The target is a DUF3795 domain-containing protein from Uliginosibacterium sp.

Target sequence: MNKELIAYCGLYCGGCRVYQATQAGKPEHYEDGSPMVCTGCRSLGPVAAWCDTQCAIKQCCRDRGVDNCLACDDNPCDKMTGFMQDPAYPYHLEVQDNMTRLREIGPDAWVRAMEARYRCKACAQTFNWFERTCSACGQPTP

Starting binder sequence: MREEVEEIFEKYGKISREEFEKFYEEAKNARNPDEIEKIAMKHKLMKKMGLSLAEFPAFLPELIRAIFQ

Predicted complex (target, then binder):
């Protein structure tokens, strides 16, 4: 089971548009022609530019030697609170519940549950963090 | 929103008024940050403003915050 799909912040990397395009073998490109690729912020492979250089949660977790914010005694901290309250990214509100579930069911079951969560029940196409309607078939995504 | 977006552009580089207007008219209707990123790349903002890929990850979140505030 790919535990690297559990982001430092508690997001599921499989819901990311950049990750999904990378896994499909059809990466998008930055303006200068370089590939926009990501294999997950905890992976040893390529990471999207913002996650690689700007994410304070990632840098904090790495500095403290923890796998994600669930393992941090200071959670929820100001970084996590600000992350969750960002109006541009409504799905960030889910990260504390995600981490609570991770504690309850463990990483293997968590990844399976999240893969199912981000798969359209009508047509089995994967959708991303921003989608509330399947772009392939038009059915609602819970 | 317009004034805050203009301030972000001035902080990170210079762009003509015409090119700013073309970007802003499309970006103000964006539904989410992924759309802002795609619109910024479509309009070639890195080239027009002289931004490197090292600078773009700092510029884009401030732009997104200004639009979705």
């Amino acid at each position: 089971m790919n535990k690297e799909l559990i982001a430092y912040c508690g997001l599921y990397c499989g819901g990311c548009r950049v990750y999904q395009a990378t896994q499909a073998g059809k990466p998008e490109h930055y303006e200068d022609g370089s590939p926009m690729v990501c294999t997950g912020c905890r992976s040893l492979g390529p990471v999207a530019a913002w996650c690689d250089t700007q994410c304070a949660i990632k840098q904090c977790c790495r500095d403290r030697g923890v796998d994600n914010c669930l393992a941090c005694d200071d959670n929820p901290c100001d970084k996590m609170t600000g992350f969750m309250q960002d109006p541009a990214y409504p799905y960030h509100l889910e990260v504390q519940d995600n981490m609570t579930r991770l504690r309850e069911i463990g990483p293997d079951a968590w990844v399976r549950a999240m893969e199912a969560r981000y798969r359209c029940k009508a047509c089995a196409q994967t959708f991303n963090w921003f989608e509330r309607t399947c772009s392939a078939c038009g059915q609602p995504t819970p | 929103m317009r004034e805050e977006v203009e301030e972000i552009f001035e902080k990170y580089g210079k762009i003509s008024r015409e090119e700013f207007e073309k970007f802003y008219e499309e970006a103000k209707n964006a539904r989410n940050p992924d759309e802002i990123e795609k619109i910024a790349m479509k309009h070639k903002l890195m080239k027009k403003m002289g931004l490197s890929l090292a600078e773009f990850p700092a510029f884009l979140p401030e732009l997104i915050r200004a639009i979705f505030q």

All structures and all gains or losses in binding described here were computed, and none was checked by experiment.

The first variant combined two swaps in the binder, I8V and M41L. I8, in helix 1, had no lasting contact with the target, while M41, in helix 3, lay against the target's Y30 and M36. Predicted binding was stronger, and this variant became the running best. V8 also stayed out of contact. L41 kept Y30 but traded M36 for E31, and the binder's F56 now reached Y30 too. A shorter, branched side chain may fit this target loop better, although neither swap can take sole credit.

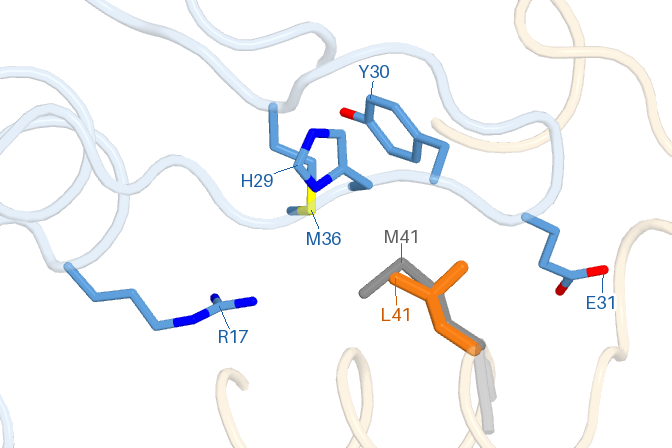
M41L near the target's Y30, E31 and M36, with the old side chain gray, the new one orange and target residues blue. Each close-up shows one of several predicted models, with close polar atoms joined by dashes; only those that persist from model to model count as bonds in the text.

Next came E37L and A40R, both in helix 3. E37 formed a salt bridge with the target's R17, and A40 only grazed the target's E31. The pair scored far below the running best, and no reliable bound structure emerged. Leucine cannot pair with arginine's positive charge, and a long side chain at 40 might crowd the interface, so either swap could have been responsible.

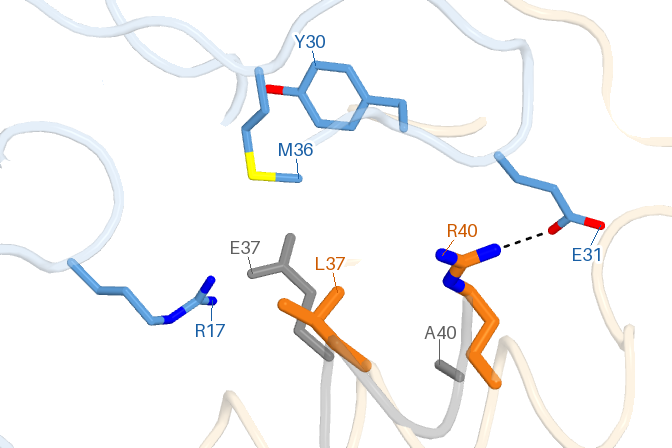
E37L and A40R with the target's R17, Y30, E31 and M36.

L45I and P57Q were tried together. L45, in helix 4, made a backbone hydrogen bond to the target's E31, and P57, in helix 5, rested on the target's A49 and Q54. The variant came out ahead in the prediction and became the running best, carrying both swaps forward. I45 kept the hydrogen bond, and Q57 added W50 to proline's contacts. The binder's M46 gained contact with the target's D32, while its I64 lost the target's Y89. Glutamine's longer reach plausibly helped, though its effect was not separated from that of L45I.

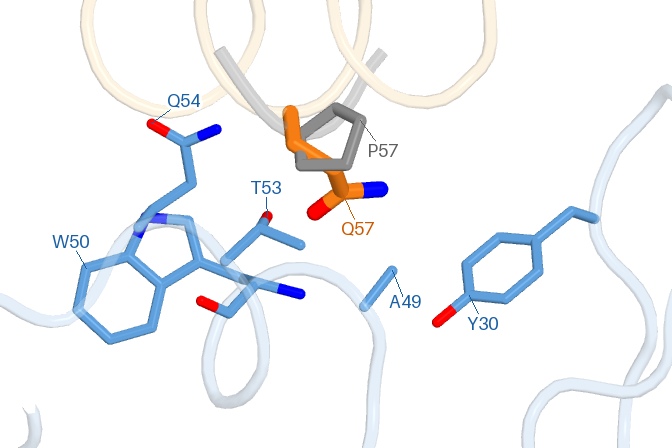
P57Q beside the target's A49, W50 and Q54.

L41M then restored the original residue where leucine touched the target's Y30 and E31. The swap was predicted to be harmless but no real gain, so leucine stayed. M41 again lay on Y30 and M36, and the binder's A54 gained a backbone hydrogen bond to the target's Q54. In this setting, either hydrophobic side chain seemed to serve.

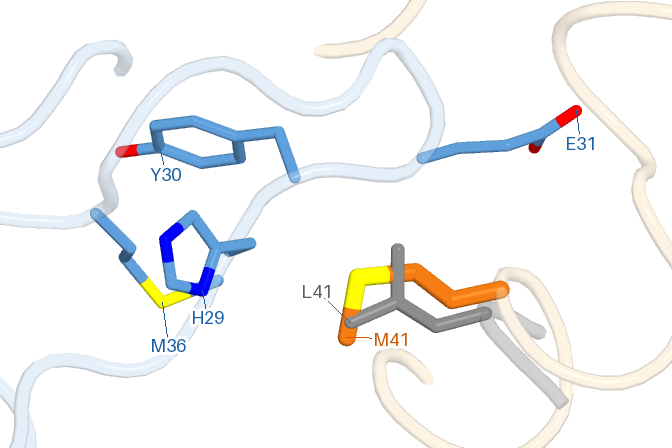
L41M with the target's Y30, E31 and M36.

Another variant paired K14E with Q57L. K14 sat in a binder loop with no persistent target contact, whereas Q57 touched the target's A49, W50 and Q54. The calculation strongly disfavored the pair and gave no dependable placement for the binder. The interface position was the more obvious suspect, but the charge reversal at 14 could not be excluded.

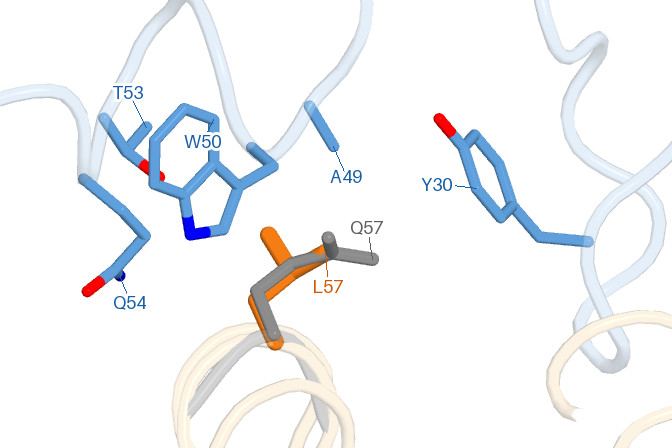
Q57L near the target's A49, W50 and Q54, with the variant overlaid on the earlier design's pose.

Q57L was also combined with L41M, replacing the binder residues that touched the target's A49, W50 and Q54 and its Y30 and E31, respectively. Predicted binding was much weaker. M41 touched only M36, while L57 kept A49 and W50, gained Y30 and lost Q54. Since L41M alone had made little difference, suspicion fell on the leucine at 57.

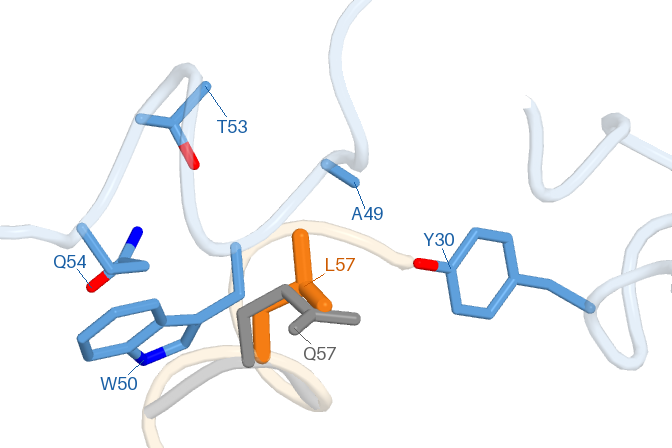
Q57L among the target's Y30, A49, W50 and Q54.

Q57L was then made alone, changing only the glutamine that lay on the target's A49, W50 and Q54. It was predicted to be very harmful, and the model could not settle on a bound arrangement. This swap was therefore enough to account for the two preceding losses. Leucine's branched shape may fit poorly here, or glutamine's amide may suit the partly polar surface better.

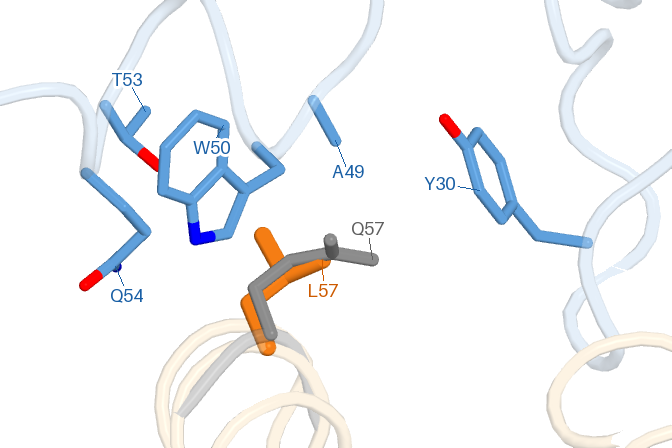
Q57L beside the target's A49, W50 and Q54, superimposed on the earlier design's pose.

The following variant carried N32F and L41I. N32, in the loop before helix 3, touched the target's F130, and L41 touched its Y30 and E31. This design fell far behind in the prediction, without a trustworthy complex. Placing one aromatic ring near another was evidently no guarantee of a gain. Phenylalanine might have disturbed the binder's loop, or isoleucine might have fitted badly in the helix.

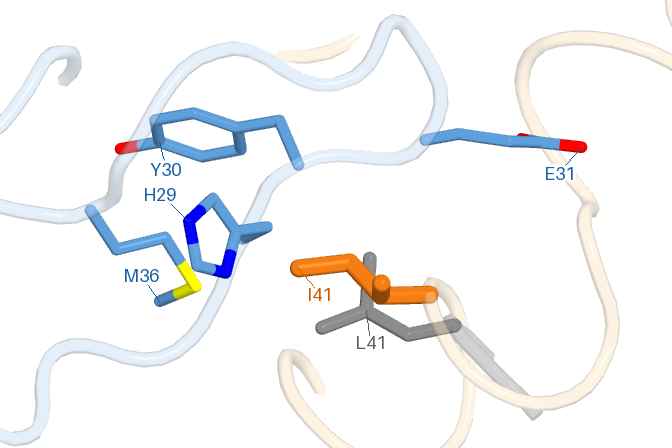
L41I next to the target's Y30, E31 and M36.

E37K and F68M altered two separate patches. E37 held the salt bridge to the target's R17, and F68, near the end of helix 5, leaned on the target's A88. The variant scored well below the running best, and its position on the target was uncertain. Lysine would face arginine with a like charge, a likely cause, although the methionine could have contributed.

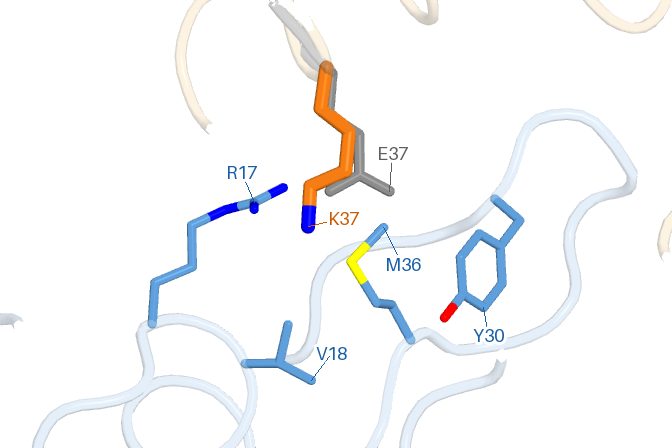
E37K near the target's R17, with the variant placed on the earlier design's pose.

K47L was tested with F68L. K47, in helix 4, made a backbone hydrogen bond to the target's E31, and F68 contacted its A88. Predicted binding weakened sharply, leaving no convincing bound structure. Leucine can make the same backbone bond, so the old contacts offered no direct explanation. Losing a positive charge near the acidic E31 was one possibility.

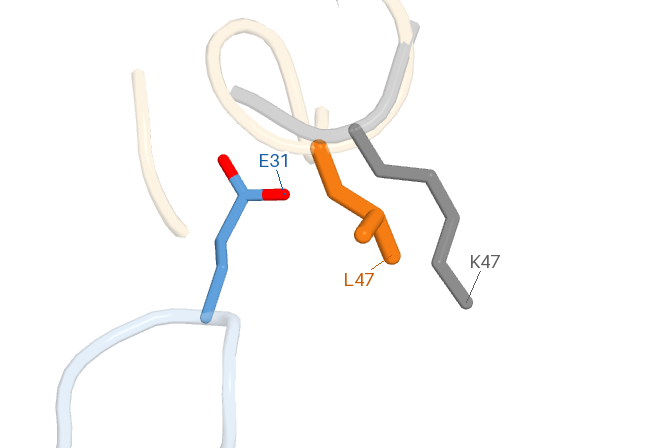
K47L and the target's E31, with the variant overlaid on the earlier design's pose.

F68Y added a hydroxyl to the binder ring that touched the target's A88. The calculation disfavored it. Y68 still touched A88, and the binder's P61 made contact with the target's W50, so the contacts did not explain the loss. The hydroxyl may have been awkward to accommodate.

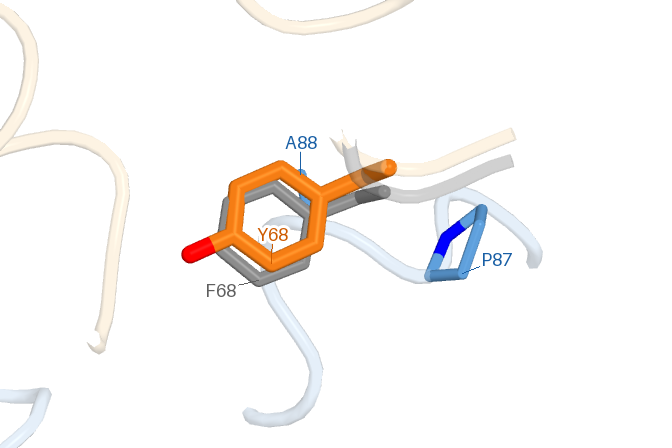
F68Y beside the target's P87 and A88.

F68H put a smaller, more polar ring in place of the phenylalanine on the target's A88. Predicted binding was essentially unchanged, and the running best kept F68. H68 preserved the contact, suggesting that polarity alone had not been tyrosine's problem.

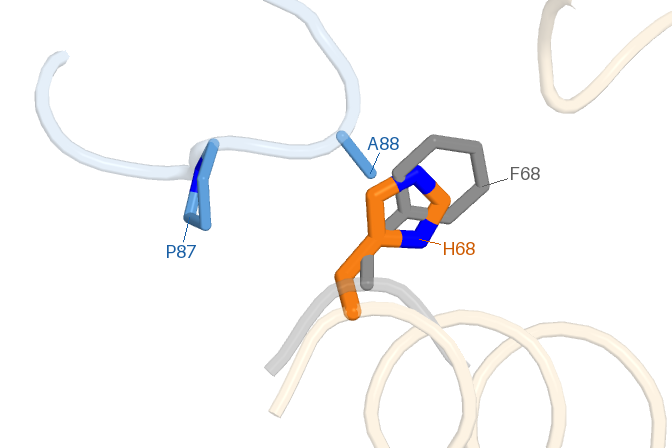
F68H with the target's P87 and A88.

F68L, now by itself, removed the ring from that same contact with A88. It scored about level with the running best and was not carried forward. L68 still touched A88, the binder's A54 made a backbone hydrogen bond to the target's Q54, and the binder's R65 formed a salt bridge with the target's D86. A ring thus appeared unnecessary at 68, which pointed to K47L as the likely cause of the earlier pair's loss.

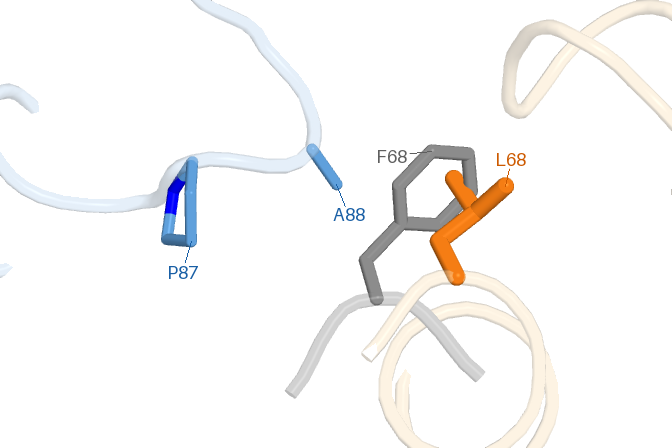
F68L against the target's P87 and A88.

L41I returned alongside Q57F. L41 had touched the target's Y30 and E31, and Q57 its A49, W50 and Q54. The pair came out roughly even in the prediction, and neither swap was kept. I41 retained only E31, while F57 lay on Y30, A49 and W50. Position 57 could therefore hold a hydrophobic residue, at least in this pairing. A flat ring may suit the neighboring aromatics better than leucine did, though the two touched the same residues. The tolerance of I41 here also cast suspicion on N32F in the earlier variant.

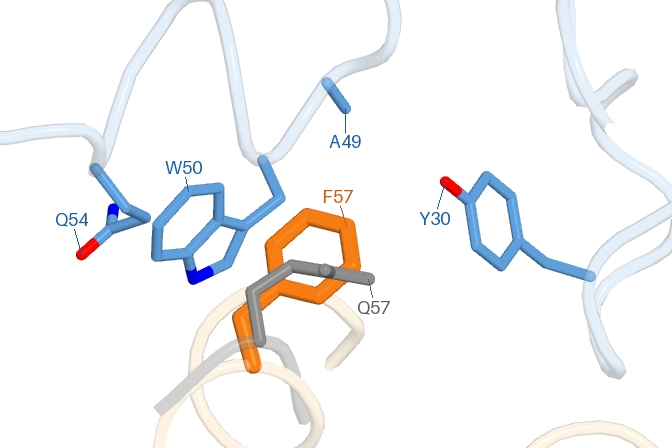
Q57F among the target's Y30, A49, W50 and Q54.

P61S changed a helix 5 proline that only brushed the target's W50. The swap was predicted to be helpful and gave a new running best. S61 formed a hydrogen bond with W50. The binder's A54 gained contact with the target's T53 and a backbone hydrogen bond to its Q54, while the binder's M46 lost the target's D32. Serine's small polar side chain probably suited the tryptophan, and removing a proline may also have let the helix settle against the target.

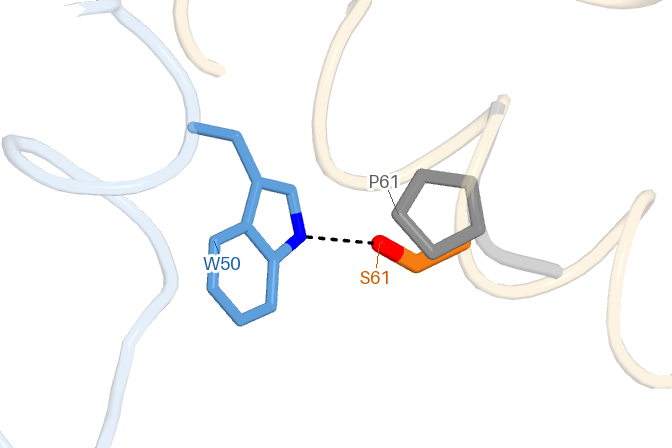
P61S beside the target's W50.

K38R and M46R introduced two arginines. K38, in helix 3, lay against the target's R17 despite their like charges, and M46, in helix 4, touched the target's E31 and hydrogen-bonded to it through the backbone. The variant scored far below the running best. Neither arginine kept a stable target contact, so R46 gained no lasting salt bridge to E31. Their bulk or charge may have displaced the binder, but the two effects could not be separated.

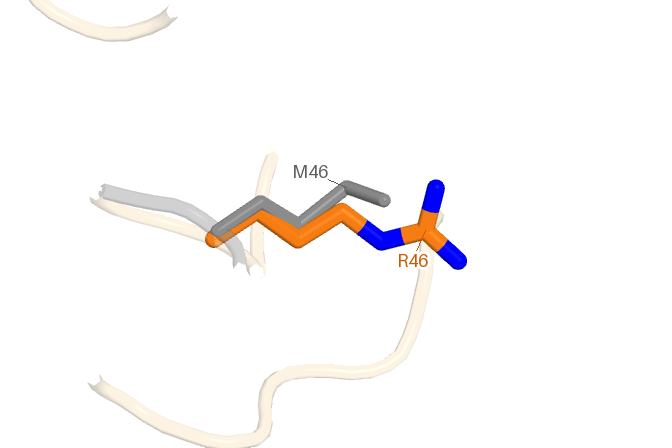
M46R, with the old binder overlaid on the new pose and no target residue near enough to draw.

E37K was tried alone, reversing the charge of the binder's salt-bridge partner for the target's R17. Predicted binding was far weaker, with no credible bound arrangement. Together with the other variants at 37, this suggested that the negative charge facing R17 was important.

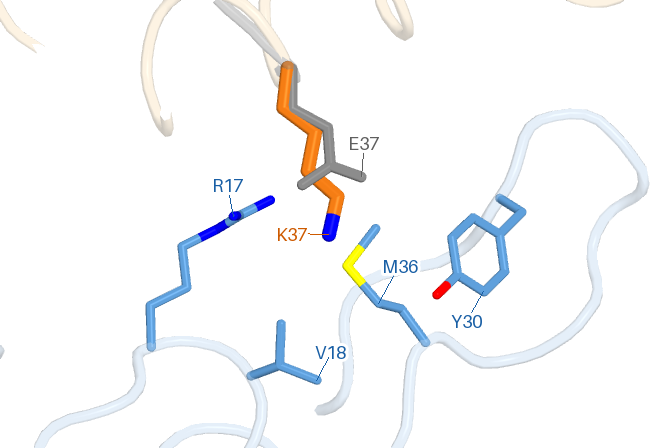
E37K near the target's R17, superimposed on the earlier design's pose.

The best design overall was the P61S variant, which carried I8V, M41L, L45I, P57Q and P61S. It scored far above the starting binder, and its interface was predicted with confidence.

Final binder sequence: MREEVEEVFEKYGKISREEFEKFYEEAKNARNPDEIEKIALKHKIMKKMGLSLAEFQAFLSELIRAIFQ

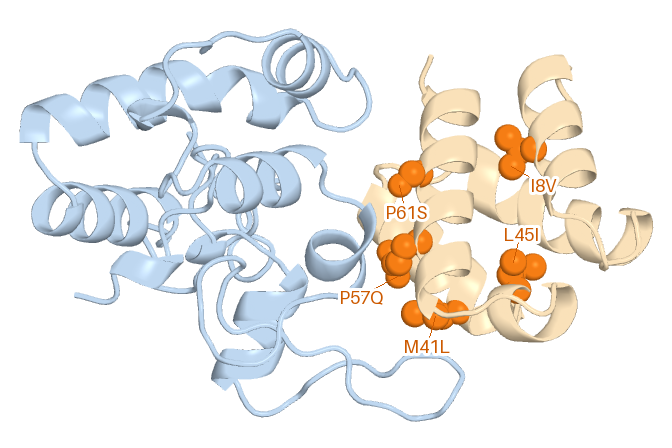
The final complex, with the target pale blue, the binder pale orange and side chains that differ from the start as orange spheres.

The predictions favor a binder that meets the target's R17 with acidic side chains, here D34 and E37, and they strongly disfavor lysine at 37. Against the target's Y30 and E31 loop, they favor a hydrophobic residue such as leucine or methionine at binder position 41, with the backbone of residues 45 to 47 hydrogen-bonding to E31. Along the target's A49, W50 and Q54, they favor glutamine at 57, where phenylalanine appeared tolerable and leucine is to be avoided, and a small hydrogen-bonding serine at 61. The binder's N32, P33, I64 and F68 cover the target's A88, Y89 and F130, and position 68 accepts phenylalanine, histidine or leucine but disfavors tyrosine. N32F, A40R, K47L, K38R and M46R also deserve caution, although their predicted losses were seen only in paired swaps.